The starting design is an antibody Fv set against a largely helical face of a transcriptional regulator from Haloarcula.

Target: MSGVDVWQRVLRSLEHPVRRRLLVALLDHNPQSEVVAIPDDVREGRVDPETLQVELEHVHLPLLRSHGYIAWDEGRGQVTTGPSFEEIRPVLELFEGHRDDIPDGWR

Starting design: VH: QVQLQQSGAELMKPGASVKISCKATGYTLTDHDMAWVKQRPGHGLEWIGEIILKYNYINYNEKFKGKATFTADTSSNTAYMQLSSLTSEDSAVYYCARIQGGEIAMDYWGQGTTLTVSS VL: DIQMTQTTSSLSASLGDRVTISCRASQDIAELLNWYQQKPDGTVKLLIYYTDELESGVPSRFSGSGSGTDYSLTISNLEQEDIATYFCQQFYGMIFTFGGGTKLEIK

Folding the sequences together gives this model.
Amino acid sequence: MSGVDVWQRVLRSLEHPVRRRLLVALLDHNPQSEVVAIPDDVREGRVDPETLQVELEHVHLPLLRSHGYIAWDEGRGQVTTGPSFEEIRPVLELFEGHRDDIPDGWR
Amino acid sequence: QVQLQQSGAELMKPGASVKISCKATGYTLTDHDMAWVKQRPGHGLEWIGEIILKYNYINYNEKFKGKATFTADTSSNTAYMQLSSLTSEDSAVYYCARIQGGEIAMDYWGQGTTLTVSS
Amino acid sequence: DIQMTQTTSSLSASLGDRVTISCRASQDIAELLNWYQQKPDGTVKLLIYYTDELESGVPSRFSGSGSGTDYSLTISNLEQEDIATYFCQQFYGMIFTFGGGTKLEIK
């Protein structure tokens, strides 16, 4: 995370709806043993599972791991909070608590 | 110790097909994704694509769709890449590489397989 | 596609020198960048992943840095065994792309 502004890390992470869904799913149980199972727990609508899995592995999980927000167990298809998740948690909680005040599609 | 052993050099004619093998030792093939990379002088390294072995999902570089086909045989712990309709542009060294889970880095590479396509 | 440019294709340096190899991305790649070493016999090894994380077994004289579009690999105290071609590789997009390589020679 060195060399990159906190807001840049947060905004990059929240830019995509799949990343927002993943991070919100993790919100309830930091640093608990509860896990998010991919792709199913972040899937929305009729998205093709193969396409979603490729996008998760190539785009979303690497970016979130790079910022320390997640840890990824590829073998089990599971994602947990990372060592820096507490950096983004207050922002996630703010948006979750004020959903009536922000545009639709937050998650 | 993790090792990727590729099949030997190939001399092929235009229009033919070739299948390059990549045998993994030191780990179970399905625990990691496998990438394939092409290297030609003057064209550097090109990523051909990957196979997500746990699910048998494939992500091809668009440039190589229809050219390359990835398969694997879990019983022999071996990944394969088939190249079809060979032309002189396919002459290159081809590598398989294991993708380190979660890190998206090619942490172990095969020794390379030289393919020469000549008339 | 995200283009990776290593403008220096060949570099000569003396034993013990500090050498810096540059890599530029055609767009912001969020520090999702790896470095590889290819020895003259064709052997390829991962050196650095996620811009600055050193792979196990790689000597500490190797280091990486950068953000956004600009990245570098630094070799301090150059040794004979460091004769190789060095490639950067981005993993931000759906396909991986490599720089053209920088061949390092001892003068």

Binder residues carry the prefix H: (heavy chain) or L: (light chain), target residues carry none, and numbering runs sequentially along each chain. CDR-H2 lies along E50, Q53, V54 and E57, while CDR-H3 reaches P62, R65, W72 and E74. CDR-L3 meets the region around H58, CDR-L2 faces P62, R65 and S66, and CDR-L1 spans R12 and L63.

All structures here are computed, so every effect on binding is a prediction, not a measurement. Each design is made from the best one so far, called the reference, and compared with it.

The first design carries L:M94Y in CDR-L3, where methionine rests against V54, E55 and V59 and its backbone hydrogen-bonds to H58. The edit is predicted to destabilize the complex. The variant cannot be placed reliably, but a rigid ring may fit poorly where a flexible chain follows the helix surface.

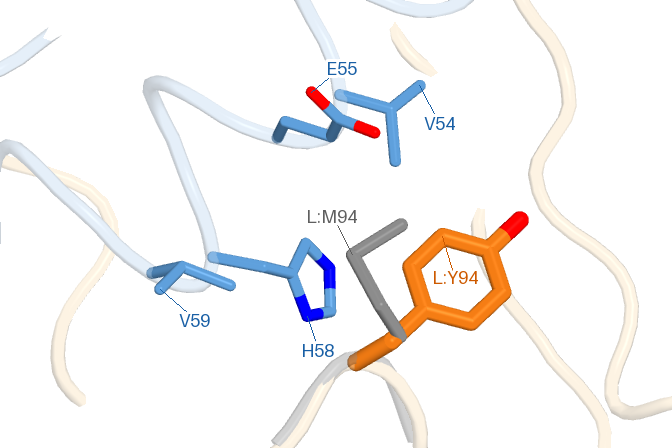
L:M94Y overlaid on the reference pose near V54, E55, H58 and V59, with the old side chain gray, the new one orange and target residues blue. In every panel, a dashed line is a polar contact in that particular model; the text follows the consensus of the predictions, so the two can differ.

L:E53Q removes the charge from a CDR-L2 glutamate that forms a salt bridge with R65. Predicted stability is essentially unchanged, and the reference stays. Glutamine makes no lasting target contact, so the bridge seems dispensable, perhaps because H:E103 also pairs with R65.

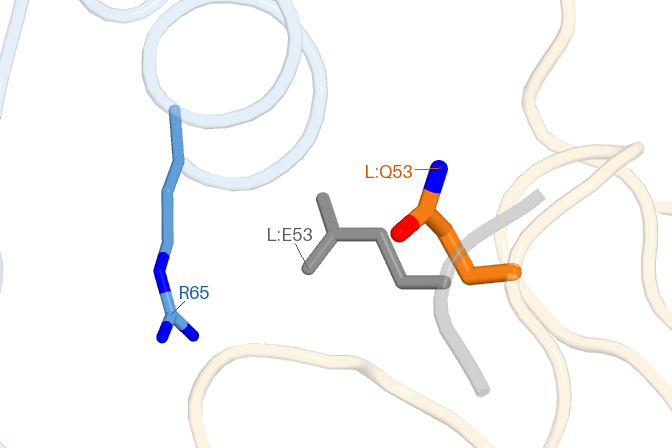
L:E53Q beside R65.

Next, L:L32A shortens a CDR-L1 leucine lying against P62 and L63. This is predicted to destabilize the complex greatly. No dependable binding mode emerges; a methyl group probably leaves this hydrophobic patch poorly covered.

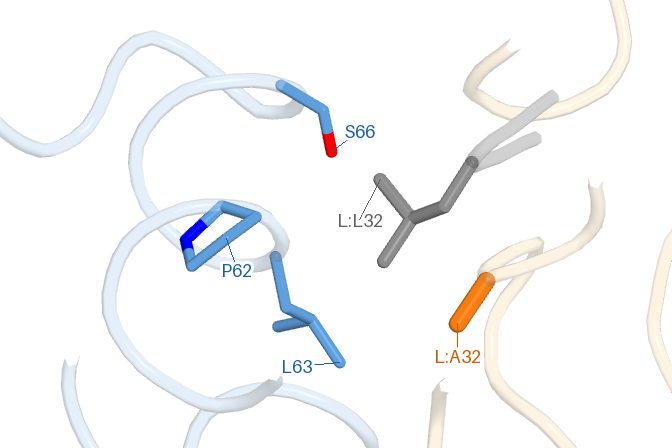
L:L32A with P62, L63 and S66.

L:Y92L replaces a CDR-L3 tyrosine that only grazes H58, V59 and L63. A large destabilization is predicted, and the variant's position is uncertain. Such light contacts do not explain the result, though the ring may support the neighboring loops.

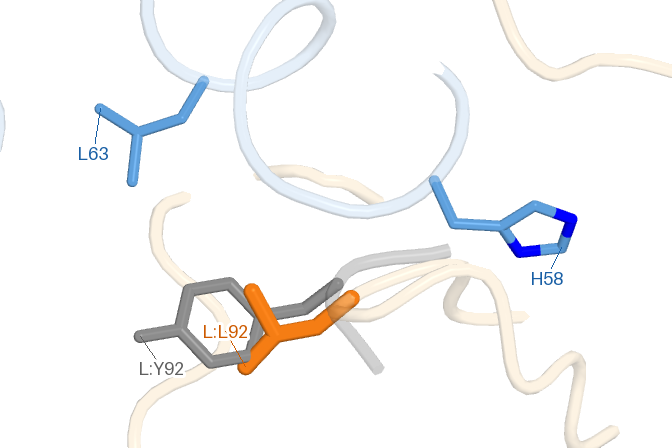
L:Y92L overlaid on the reference pose near H58 and L63.

In CDR-L1, L:E31L exchanges a glutamate that touches V4 and forms a salt bridge with R12. The complex is predicted to be much less stable, with no well-defined pose. Leucine could suit a valine neighbor, but it cannot pair with arginine, and that is the likely cost.

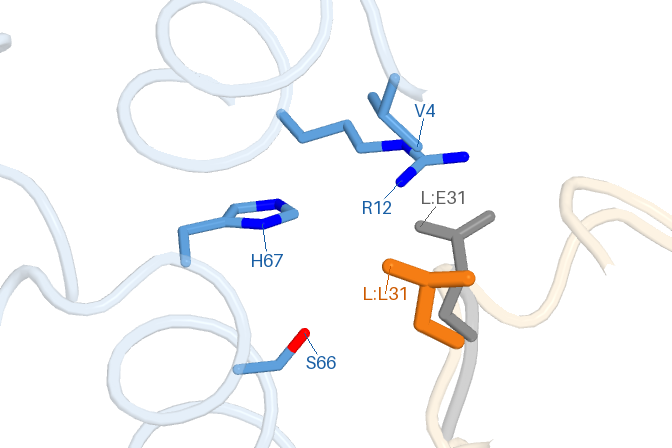
L:E31L overlaid on the reference pose near V4, R12, S66 and H67.

H:D33K reverses the charge of a CDR-H1 aspartate close to the acidic E57 and E74. The edit is predicted to destabilize the complex strongly. Without a trustworthy pose the cause is unclear, but complementary charge alone appears insufficient here.

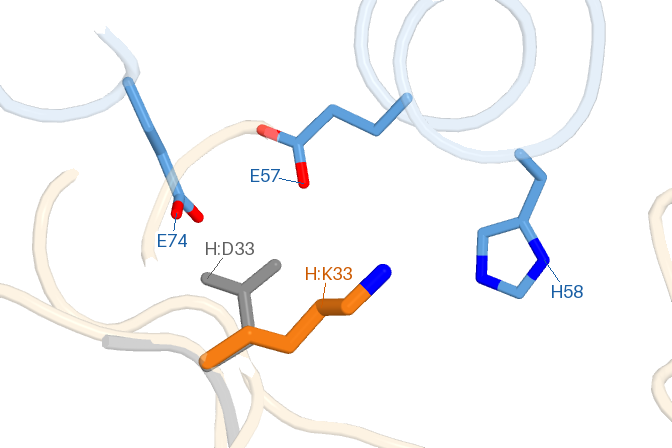
H:D33K overlaid on the reference pose near E57, H58 and E74.

H:G101I adds a side chain to a CDR-H3 glycine whose backbone hydrogen-bonds to E74. It is predicted to stabilize the complex, and this design becomes the reference. Isoleucine gives up that bond and settles against E57 and W72, probably burying nonpolar surface that glycine cannot cover. Other shifts may contribute: H:D33 no longer sits close to E57 and E74, H:I104 meets H58 as H:W47 leaves it, and L:D28 gains a hydrogen bond to Q8.

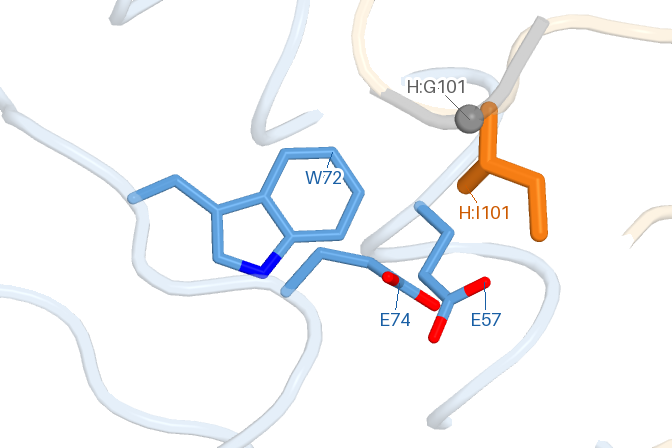
H:G101I with E57, W72 and E74, the earlier binder overlaid on the new pose.

With H:G101I carried forward, L:D28W replaces the CDR-L1 aspartate that bonds to Q8 and pairs with R12. Predicted stability falls sharply, and the binder finds no convincing placement. Tryptophan brings bulk and no charge, so it likely forfeits both polar interactions.

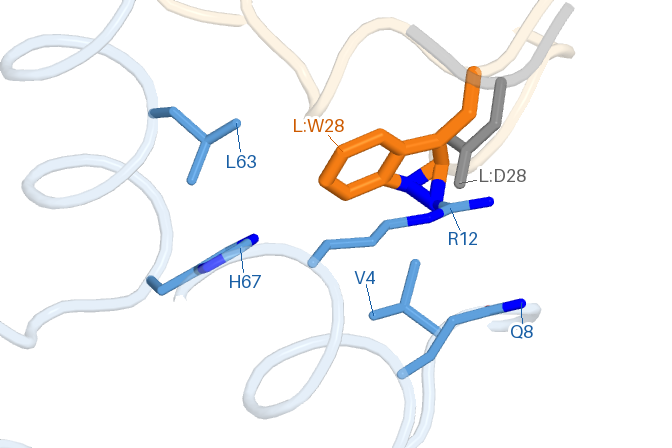
L:D28W with V4, Q8, R12, L63 and H67.

L:L32I swaps the leucine against P62 and L63 for its isomer. The edit is predicted to destabilize the complex severely, leaving the pose unresolved. Since size and hydrophobicity are preserved, shape probably matters: isoleucine branches closer to the backbone.

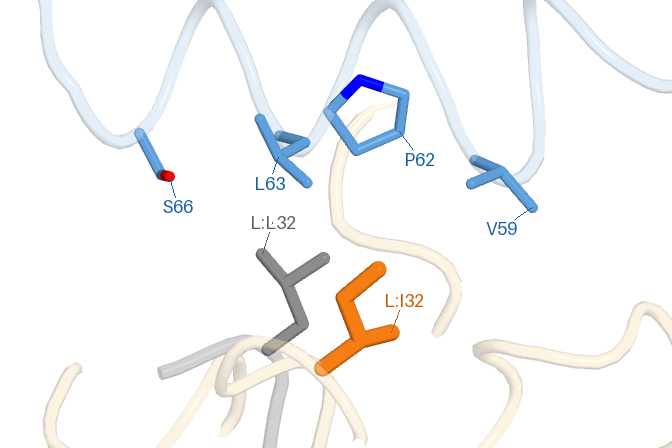
L:L32I with V59, P62, L63 and S66.

H:Y55I alters a CDR-H2 tyrosine that, in the reference, leans on Q53 and hydrogen-bonds to Q53 and E57. The prediction is a less stable complex. Isoleucine touches E50 and Q53, but its side chain cannot hydrogen-bond, which likely explains the loss. H:D33 also ends up near the like charge of E57 again.

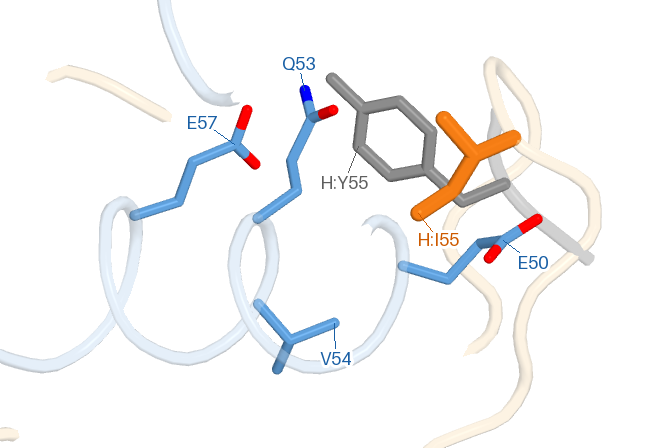
H:Y55I with E50, Q53, V54 and E57.

H:I104V trims a methyl group from a CDR-H3 isoleucine now in contact with H58. This is predicted to destabilize the complex. Valine touches P62 instead, L:A30 and L:Y92 lose contact with L63, and H:D33 approaches E57. The smaller side chain may let the whole Fv sit less snugly.

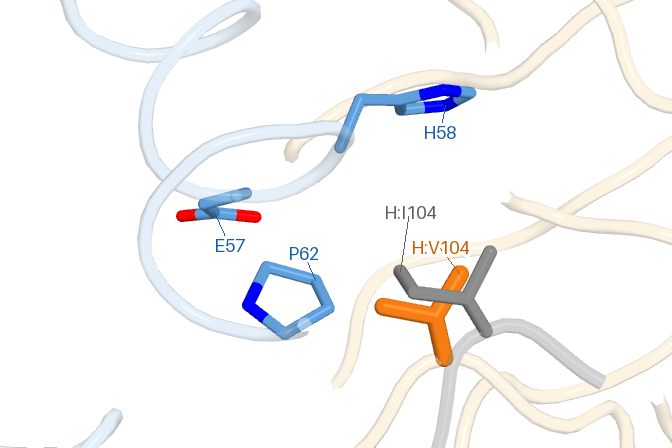
H:I104V with E57, H58 and P62.

L:L32F puts an aromatic ring in place of the leucine on P62 and L63. A far less stable complex is predicted, with no reliable pose. Smaller, differently branched and larger side chains all fare badly here, suggesting a site closely matched to leucine.

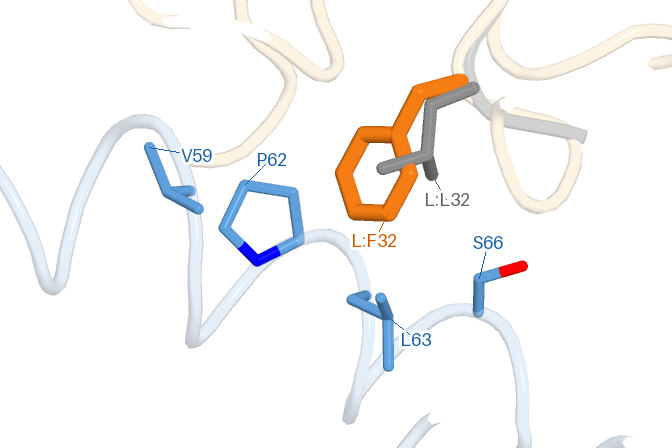
L:L32F overlaid on the reference pose near V59, P62, L63 and S66.

H:D33Y changes the CDR-H1 aspartate, which in the reference only brushes H58. The edit is predicted to stabilize the complex, making this the new reference. Tyrosine hydrogen-bonds to E57. H:Y55 gains contact with V54 and the L:G93 backbone bonds to H58, while the H:I104–H58, L:D28–Q8 and L:Y92–L63 contacts lapse. Given the lysine result on the earlier reference, the benefit probably comes from a rigid, neutral donor reaching E57, more than from simply losing the negative charge.

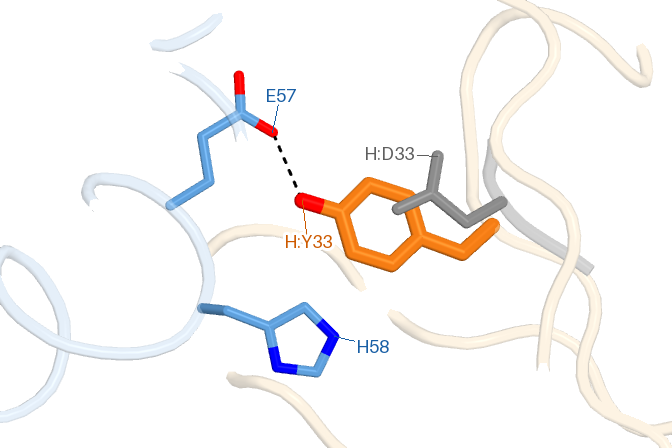
H:D33Y with E57 and H58.

On the reference carrying H:G101I+H:D33Y, L:G93R replaces the CDR-L3 glycine whose backbone bonds to H58. It is predicted to destabilize the complex heavily. The variant's placement is uncertain; arginine may crowd the helix or disturb a loop shape that needs glycine.

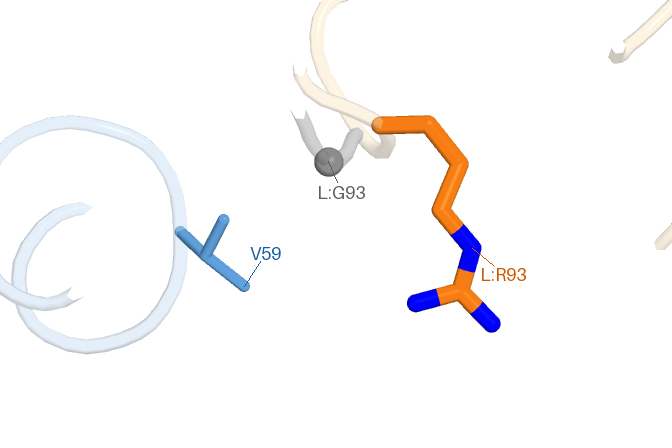
L:G93R overlaid on the reference pose near V59.

L:A30D introduces an acid at a CDR-L1 alanine touching R12 and L63. The predicted destabilization is large. Aspartate forms a salt bridge with R12, but it loses L63, and L:E31 loses its own bridge to R12. L:Y50 also leaves P62 and S66, and new contacts around H58 do not compensate. The added acid seems to compete with its neighbor at the expense of nonpolar contact.

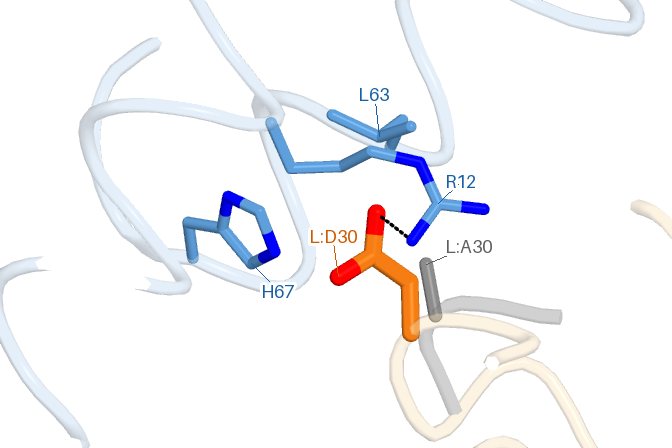
L:A30D with R12, L63 and H67.

H:G102Q enlarges a CDR-H3 glycine that lies at the fringe of W72 and E74. This is predicted to destabilize the complex greatly, and no clear pose emerges. The sparse contacts offer no explanation, though the loop may need glycine's backbone freedom.

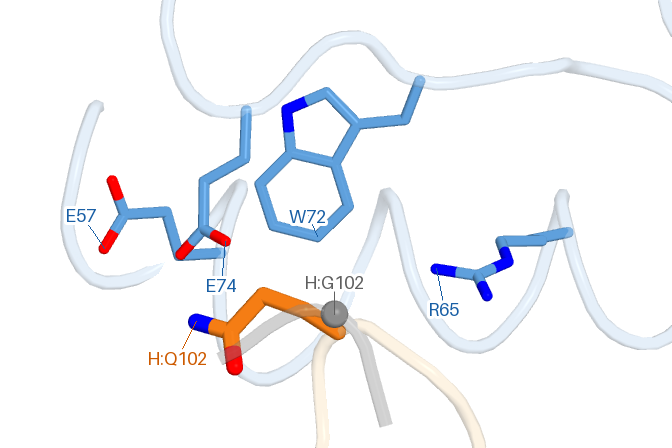
H:G102Q with E57, R65, W72 and E74.

The best design overall is H:G101I+H:D33Y. It is predicted to form a much more stable complex than the starting design, although its modeled interface is only moderately certain.

Final design: VH: QVQLQQSGAELMKPGASVKISCKATGYTLTDHYMAWVKQRPGHGLEWIGEIILKYNYINYNEKFKGKATFTADTSSNTAYMQLSSLTSEDSAVYYCARIQIGEIAMDYWGQGTTLTVSS VL: DIQMTQTTSSLSASLGDRVTISCRASQDIAELLNWYQQKPDGTVKLLIYYTDELESGVPSRFSGSGSGTDYSLTISNLEQEDIATYFCQQFYGMIFTFGGGTKLEIK

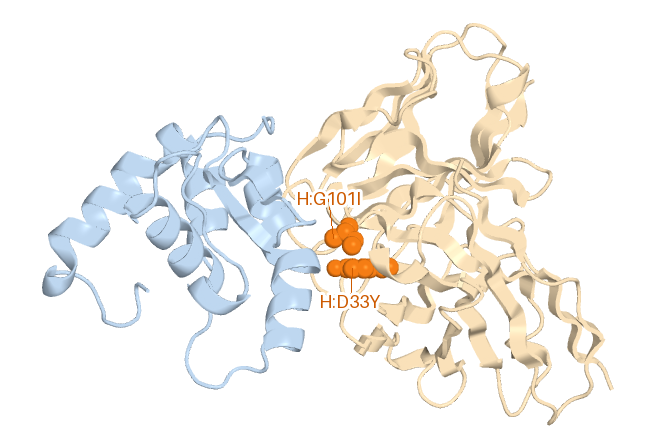
The whole final complex, with the target pale blue, the binder pale orange and the side chains that differ from the start as orange spheres.

For this target, the predictions favor closely fitted nonpolar side chains over V59, P62, L63 and W72: leucine at L:32, methionine at L:94, isoleucine at H:101 and H:104, and alanine at L:30. Along Q53 and E57 they favor tyrosines at H:33 and H:55, which offer hydrogen bonds without charge. R12 calls for the acids at L:28 and L:31. At R65, the acid at L:53 appears optional while H:E103 is present. H58 remains surrounded by H:E50, L:M94, L:F96 and the L:G93 backbone, although H:E50 and L:F96 are untested.

The predictions argue against reshaping L:L32, exchanging the acids near R12 for hydrophobic residues, or adding another acid at L:30. They also discourage lysine at H:33, leucine in place of L:Y92, and long side chains at L:G93 or H:G102. A residue that hardly touches the target is not necessarily free to change.